# Mutating a minibinder against a barnase inhibitor

The starting design is a 65-residue minibinder that pairs its third strand with a strand of its target, a barnase inhibitor from Pseudomonadota, and lays its helix across the neighboring helical surface. All structures and effects here come from computational prediction, and none has been confirmed by experiment.

Target sequence: MRTVHVDGTKIKDWASFFDEFSSAFGFPDFFGRNMDAWIDCMTNLDEEFSSVYVQPGELVCVALDGAAEFKERCPDQFQAFVESAAFVNWRRLEIGEPAILVLSFNV

Starting binder: MIKAEVKKLGDNEYRIKIYDEETGEKIYLLFILKINTDDEEEIEEKLKEQIEKFKKILEKILKNR

A model of the two together, with the target as the first chain:
Amino acid sequence: MRTVHVDGTKIKDWASFFDEFSSAFGFPDFFGRNMDAWIDCMTNLDEEFSSVYVQPGELVCVALDGAAEFKERCPDQFQAFVESAAFVNWRRLEIGEPAILVLSFNV
Amino acid sequence: MIKAEVKKLGDNEYRIKIYDEETGEKIYLLFILKINTDDEEEIEEKLKEQIEKFKKILEKILKNR
């Protein structure tokens, strides 16, 4: 399992949400900076061209540091993060691919 | 139909699997929660709250497919 840290204390709006995830995961320059694009990038973390490359069947742990602070400051972004991560795993399972995302955060 | 499995990984860390038991062992959500307290009642409360929230998210996804 590969762990990628995202600093939730730096997220204060949608722009900083996409900045922090793009930086942590090395999203491509053409990243559309929306949740559909986020889902596409995260769905394909097991592609050879991904900056955060994992082997097929390997899990990626999204370690959200400062999650309680982030959730309180940005409830919409936190909710979208959790919903979209679940959607990534669901889409993969629907086409016979293994789930890829694990979420780690303090509560 | 939607089940949650909890496993203590170590100090203050809990793994939660949210899966659909009815159609096989499809794991839709996997979490590692960090709960910084030794109070067993508080731990159980936080786990229950997060499990309920995540189950609702998964039910919404499955309903809207």
């Amino acid at each position: 399992m590969r762990t990628v840290h995202v600093d939730g204390t730096k997220i204060k709006d949608w722009a900083s949400f996409f900045d922090e995830f793009s930086s942590a995961f090395g999203f491509p320059d053409f990243f559309g900076r929306n949740m559909d694009a986020w889902i596409d990038c995260m769905t394909n973390l097991d592609e050879e061209f991904s900056s955060v490359y994992v082997q097929p069947g390997e899990l990626v742990c999204v370690a959200l540091d400062g999650a309680a602070e982030f959730k309180e400051r940005c409830p919409d972004q936190f909710q979208a993060f959790v919903e979209s991560a679940a959607f990534v795993n669901w889409r993969r399972l629907e086409i016979g691919e293994p789930a890829i995302l694990v979420l780690s955060f303090n509560v | 139909m939607i089940k949650a499995e909890v496993k203590k990984l170590g100090d203050n860390e809990y793994r939660i699997k949210i899966y659909d038991e009815e159609t096989g062992e499809k794991i839709y959500l996997l979490f590692i929660l960090k709960i910084n307290t030794d109070d067993e009642e508080e731990i159980e409360e936080k786990l229950k709250e997060q499990i309920e929230k995540f189950k609702k998210i998964l039910e919404k996804i499955l309903k809207n497919r």

Binder Leu30, Ile32 and Lys34 form backbone hydrogen bonds along target Leu103, Phe105 and Val107, while binder Leu33, Ile35, Lys46 and Gln50 gather around that terminal valine. From the binder's helix, Phe54, Ile57 and Ile61 cover a largely hydrophobic target patch that includes Val82, Ala86, Phe87 and Trp90. Binder Lys60 and Arg65 form salt bridges with target Glu83 and Glu94, respectively.

Every mutation is in the binder. Each mutant is built from, and compared with, the incumbent, meaning the best design so far.

## Valine in place of Ile32, glutamate in place of Leu62

Predicted binding is essentially unchanged, so the starting design stays. Valine loses contact with target Val102 but keeps the backbone bonds to target Leu103 and Phe105, which may be what matters most. Position 62 only grazes target Trp90 with either side chain.

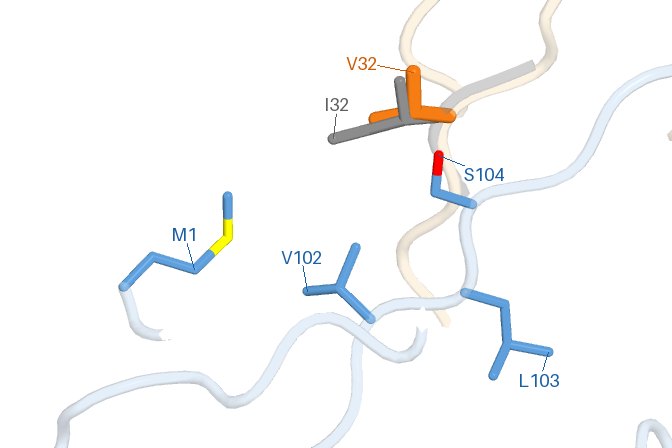
Valine (orange) in place of Ile32 (gray), with target Met1, Val102, Leu103 and Ser104 in blue. In every panel, a dashed line is a polar contact in that particular model; only those that persist from model to model count as bonds in the text.

## Aspartate in place of Leu33, alanine in place of Ile35

This pair lowers predicted affinity. Both original residues rest against target Val107, and Leu33 also meets target Phe105. The mutant cannot be placed reliably, but adding charge and removing bulk plausibly spoils this nonpolar cluster.

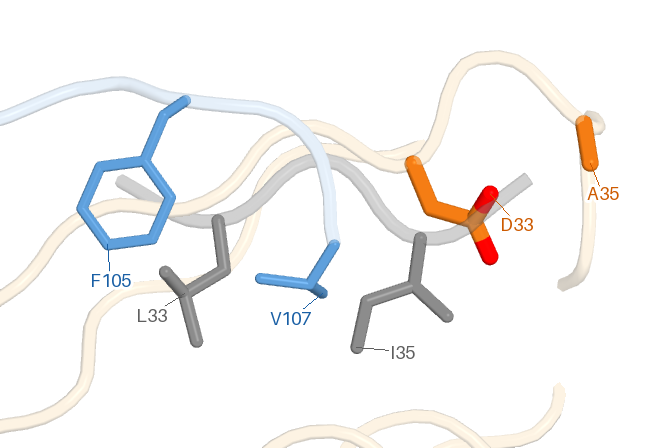
Aspartate in place of Leu33 and alanine in place of Ile35, overlaid on the earlier pose beside target Phe105 and Val107.

## Phenylalanine in place of Leu47, leucine in place of Ile61

Predicted binding is reduced. Ile61 fits against target Ala86, Phe87 and Trp90, whereas Leu47 has no consistent target contact. With the mutant's position uncertain, either a poorer fit at 61 or a disturbed binder fold could be responsible.

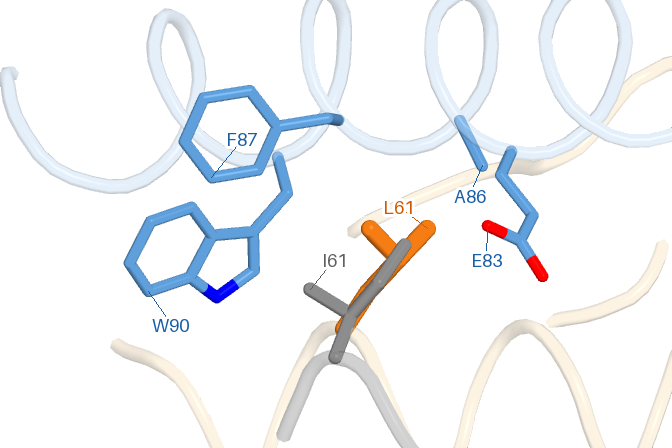
Leucine in place of Ile61, overlaid on the earlier pose near target Ala86, Phe87 and Trp90.

## Tryptophan in place of Leu29

Predicted binding is improved, and this mutant becomes the incumbent. Leucine touches only target Ala86, while tryptophan also reaches target Ala85 and Leu103. The gain belongs to this one mutation, probably because the broad ring fills space between the target's helix and strand.

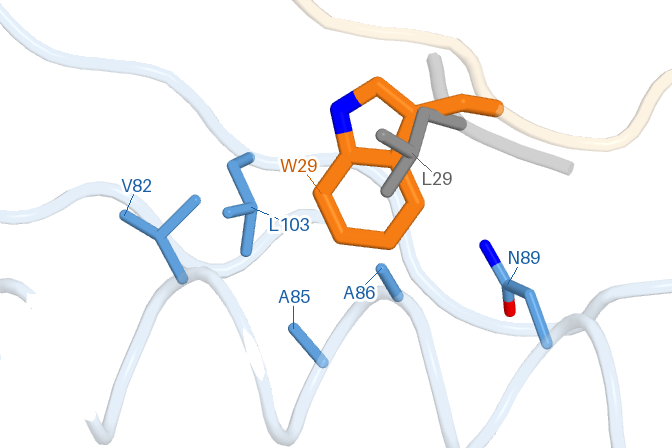
Tryptophan in place of Leu29, with target Ala85, Ala86 and Leu103.

## Lysine in place of both Tyr28 and Ile57

Predicted affinity is far lower. Tyr28 lies against target Leu93 and bonds through its backbone to target Asn89, while Ile57 covers target Val82 and Glu83. No dependable pose emerges; flexible, charged lysines may be poor substitutes for that packing.

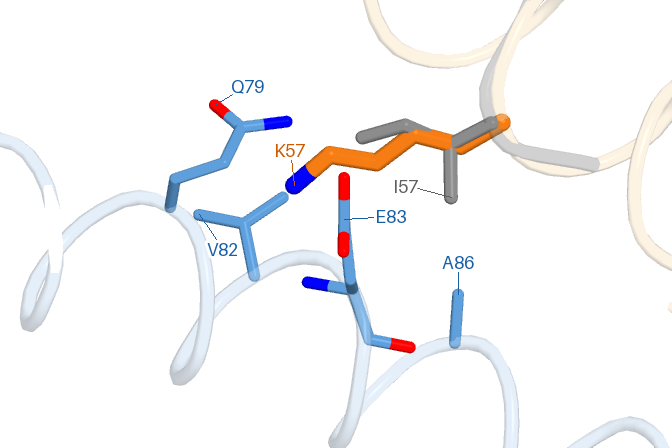
Lysine in place of Ile57, overlaid on the earlier pose near target Val82 and Glu83.

## Methionine in place of Ile35, leucine in place of Phe54

These mutations sharply reduce predicted binding. In the incumbent, Ile35 meets target Val107 and Phe54 spans target Val82 and Phe105. The new contacts are uncertain, but both replacements are hydrophobic, which suggests that shape matters at one or both sites.

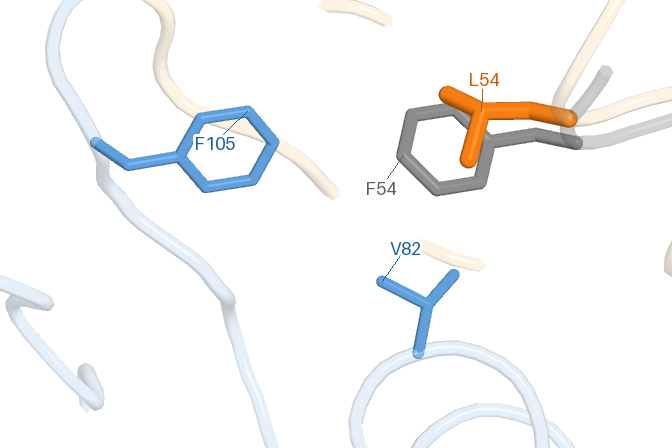
Leucine in place of Phe54, with target Val82 and Phe105.

## Leucine in place of Ile27, isoleucine in place of Leu30

Predicted affinity is about the same, and the incumbent stays. Ile30 still contacts target Val102 and makes a backbone bond to target Leu103. Leu27 picks up target Trp90 as binder Tyr28 loses target Leu93, possibly an even trade.

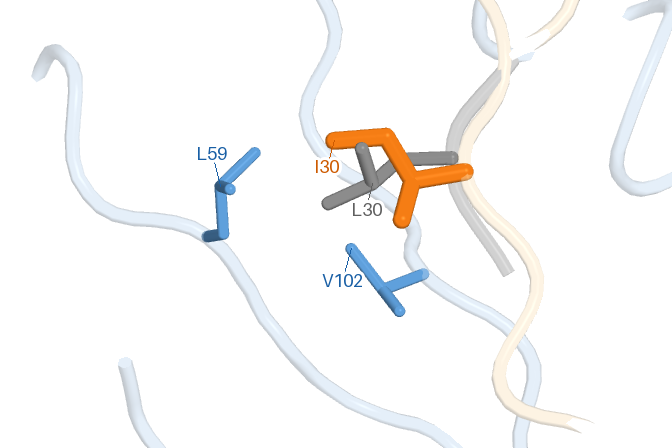
Isoleucine in place of Leu30, with target Leu59 and Val102.

## Isoleucine in place of Trp29, tryptophan in place of Ile61

The swap leaves predicted binding greatly reduced, with no trustworthy pose. It removes the ring that reaches target Ala85, Ala86 and Leu103, and may crowd the site where Ile61 meets target Phe87 and Trp90. Bulk apparently helps only in particular places.

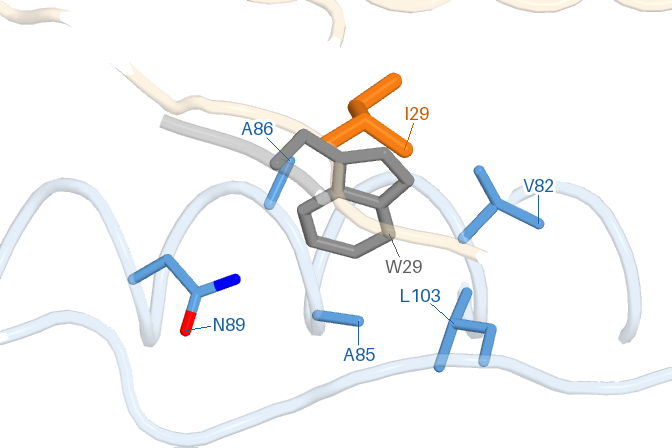
Isoleucine in place of Trp29, with target Ala85, Ala86 and Leu103.

## Lysine in place of Ile35, valine in place of Ile61

Here predicted affinity is much lower. Lysine brings charge to a position that touches target Val107, and valine offers less surface to target Ala86, Phe87 and Trp90. Either could hurt, though the mutant's own contacts are unresolved.

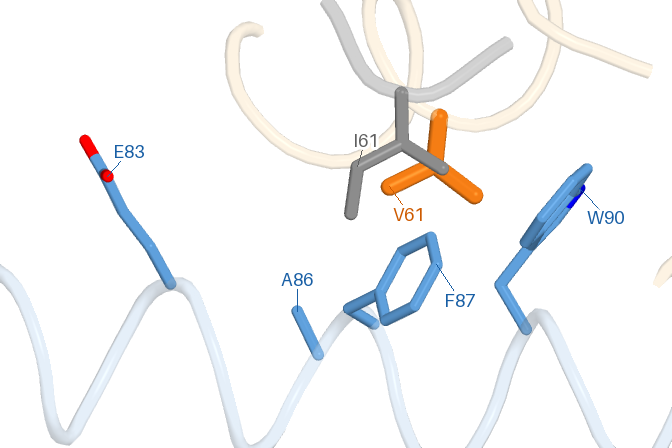
Valine in place of Ile61, overlaid on the earlier pose near target Ala86, Phe87 and Trp90.

## Asparagine in place of both Ile57 and Lys60

Predicted binding is strongly reduced. Ile57 sits on target Val82 and Glu83, while Lys60 only brushes that glutamate in the incumbent. The mutant has no reliable placement; lost packing and asparagine's low helix propensity are both reasonable suspects.

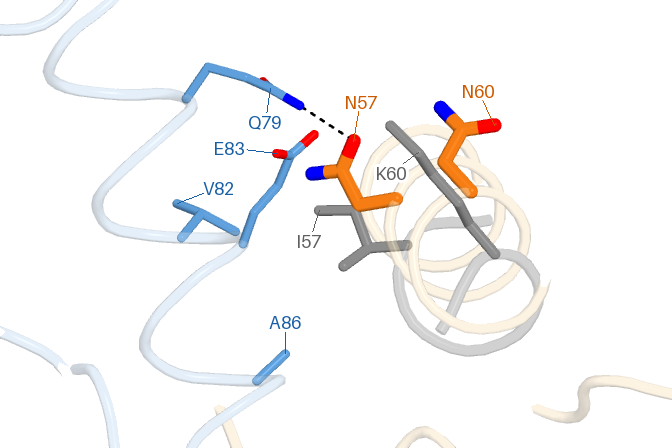
Asparagine in place of Ile57 and Lys60, with target Val82 and Glu83.

## Valine in place of Tyr28, glutamate in place of Ile61

The result is far lower predicted affinity and an uncertain pose. Valine removes the ring that lies on target Leu93. Glutamate would face target Ala86, Phe87 and Trp90, where burying an unpaired charge is likely costly.

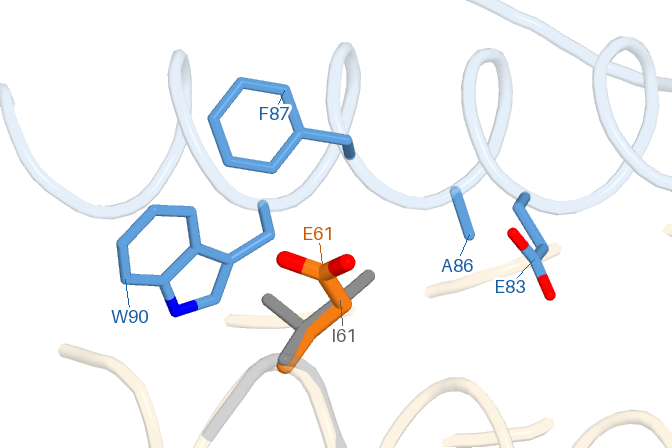
Glutamate in place of Ile61, overlaid on the earlier pose near target Ala86, Phe87 and Trp90.

## Glutamate in place of Ile27, asparagine in place of Gln50

Predicted affinity is higher, and both mutations carry forward. The contacts do not explain why. Ile27 merely skims target Leu93 and Ala99, but Glu27 approaches the like charge of target Glu94. Asn50 touches target Val107 less than glutamine does, and binder Tyr28 loses target Leu93.

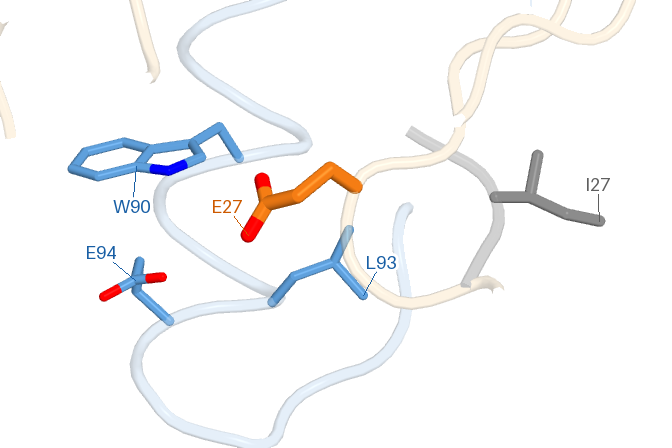
Glutamate in place of Ile27, with the old binder overlaid on the new pose near target Trp90, Leu93 and Glu94.

## Methionine in place of Leu33, arginine in place of Lys46

Predicted binding is greatly reduced. Leu33 contacts target Phe105, and Lys46 both lies against target Val107 and hydrogen-bonds to its backbone. These conservative replacements yield no convincing pose, hinting at tight geometric demands near the target's chain end.

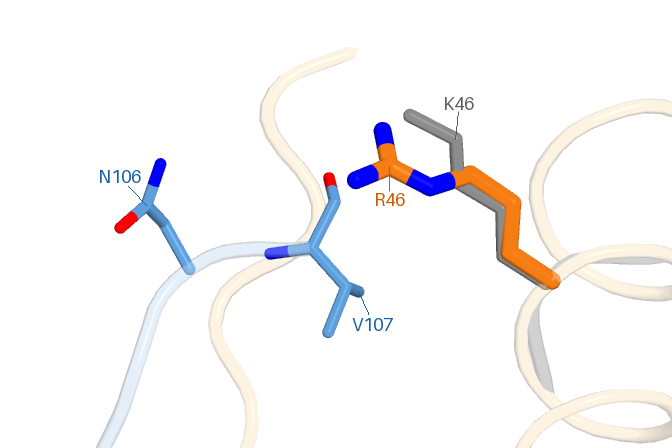
Arginine in place of Lys46, overlaid on the earlier pose near target Asn106 and Val107.

## Aspartate in place of Glu27, histidine in place of Lys34

Together these improve predicted binding and give a new incumbent. Asp27 rests on target Leu93, without glutamate's close approach to target Glu94. His34 keeps lysine's backbone bonds and packing while adding a hydrogen bond to target Ser104. Eased repulsion, the added bond or both may account for the gain.

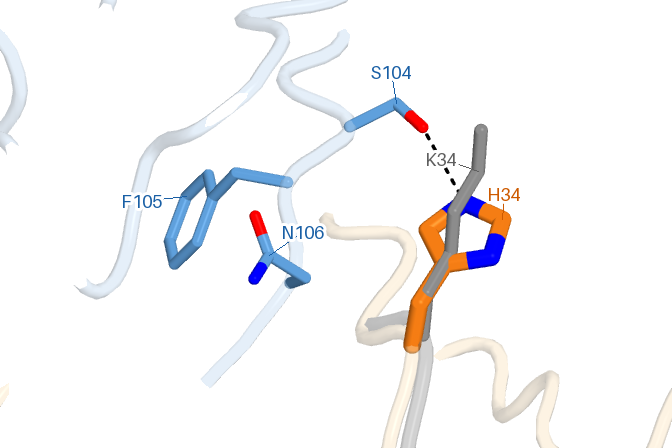
Histidine in place of Lys34, with target Ser104, Phe105 and Asn106.

## Phenylalanine in place of Leu33, tyrosine in place of Lys46

This mutant has much lower predicted affinity and cannot be positioned with confidence. Phenylalanine may be too large where leucine meets target Phe105, and tyrosine may fail to reproduce lysine's bond to the backbone of target Val107.

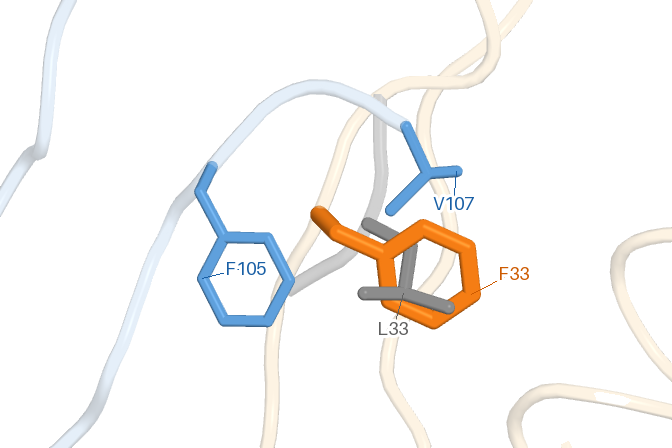
Phenylalanine in place of Leu33, overlaid on the earlier pose near target Phe105 and Val107.

## Aspartate in place of Asn50, tryptophan in place of Arg65

Predicted binding is sharply reduced. Asn50 lightly touches target Phe105 and Val107, and Arg65 leans on target Trp90. An acid near the target's chain end or a bulky ring at 65 could be unfavorable, but there is no dependable pose to check.

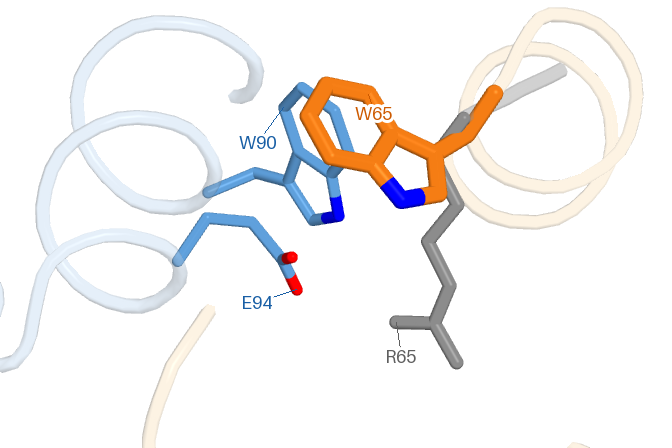
Tryptophan in place of Arg65, with target Trp90 and Glu94.

## Valine in place of Ile16, leucine in place of Phe31

Higher predicted affinity makes this mutant the incumbent. Neither residue at 16 consistently touches the target, and Leu31 contacts target Leu103 as phenylalanine does. Elsewhere, binder Asn50 settles onto target Val107, and binder Phe54 trades target Phe105 for Ala86. The smaller side chains may act indirectly by letting the binder reseat.

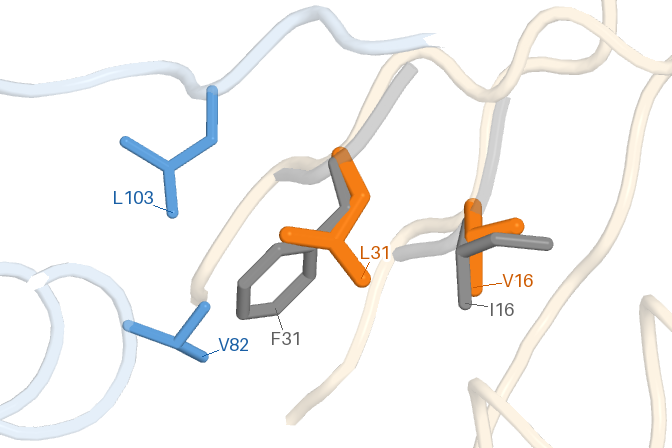
Leucine in place of Phe31 and valine in place of Ile16, with target Val82 and Leu103.

## Leucine in place of Ile32, lysine in place of Asn64

Predicted binding is reduced, for no reason evident in the contacts. Leu32 retains the packing against target Val102 and Ser104 along with the strand's backbone bonds, and neither residue at 64 engages the target consistently.

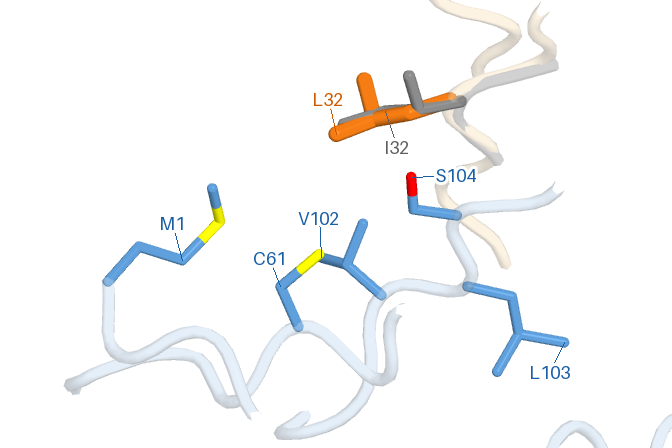
Leucine in place of Ile32, with target Val102, Leu103 and Ser104.

## Serine in place of Ile35, isoleucine in place of Lys53

Predicted affinity ends up far lower. Serine scarcely reaches target Val107, which Ile35 packs against. Ile53 removes a like charge near target Lys71 but also a hydrogen bond to target Gln79. Binder His34, Asn50 and Phe54 each lose some packing, and new contacts, including a bond from binder Asn36 to target Asn106, apparently cannot compensate.

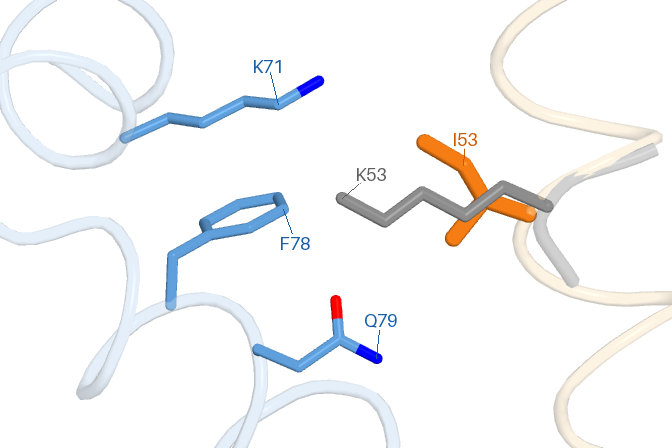
Isoleucine in place of Lys53, with target Lys71, Phe78 and Gln79.

## The final design and what the target wants

The best design carries valine in place of Ile16, aspartate in place of Ile27, tryptophan in place of Leu29, leucine in place of Phe31, histidine in place of Lys34 and asparagine in place of Gln50. Its predicted binding is greatly improved over the start, and its interface is modelled with confidence.

Final binder: MIKAEVKKLGDNEYRVKIYDEETGEKDYWLLILHINTDDEEEIEEKLKENIEKFKKILEKILKNR

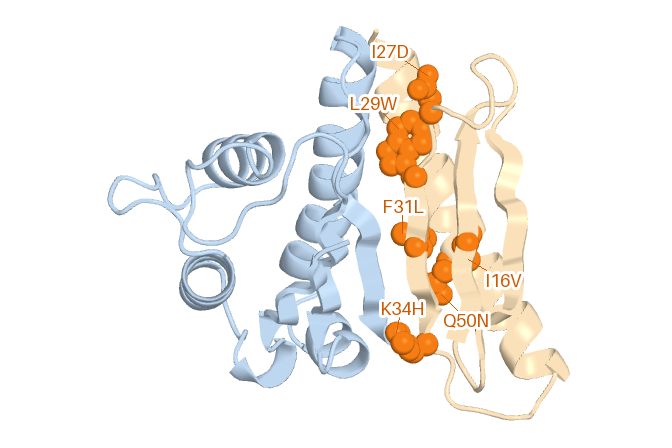
The final complex, with the target pale blue, the binder pale orange and the side chains that differ from the start as orange spheres.

The predictions favor a binder strand whose positions 30, 32 and 34 pair with the target backbone from Leu103 to Val107. They also favor a large aromatic at 29, the only individually isolated gain. In the final complex, this tryptophan hydrogen-bonds to the backbone of target Ala86 and contacts target Ala86, Asn89, Trp90 and Leu93. Binder Asp27 with His34, and Val16 with Leu31, are supported only as pairs, and Asn50 is never tested alone.

Around target Phe105 and Val107, the preferred binder residues are aliphatic Leu33 and Ile35, plus Lys46 as a hydrogen-bond donor. Over target Val82, Ala86, Phe87 and Trp90, they are hydrophobic Phe54, Ile57 and Ile61. Every mutant altering one of these six binder positions has lower predicted affinity, although each carries two mutations, so individual blame is uncertain. The predictions favor preserving these side chains' shapes, keeping charged or polar groups out of the hydrophobic positions, and treating even conservative swaps there with caution.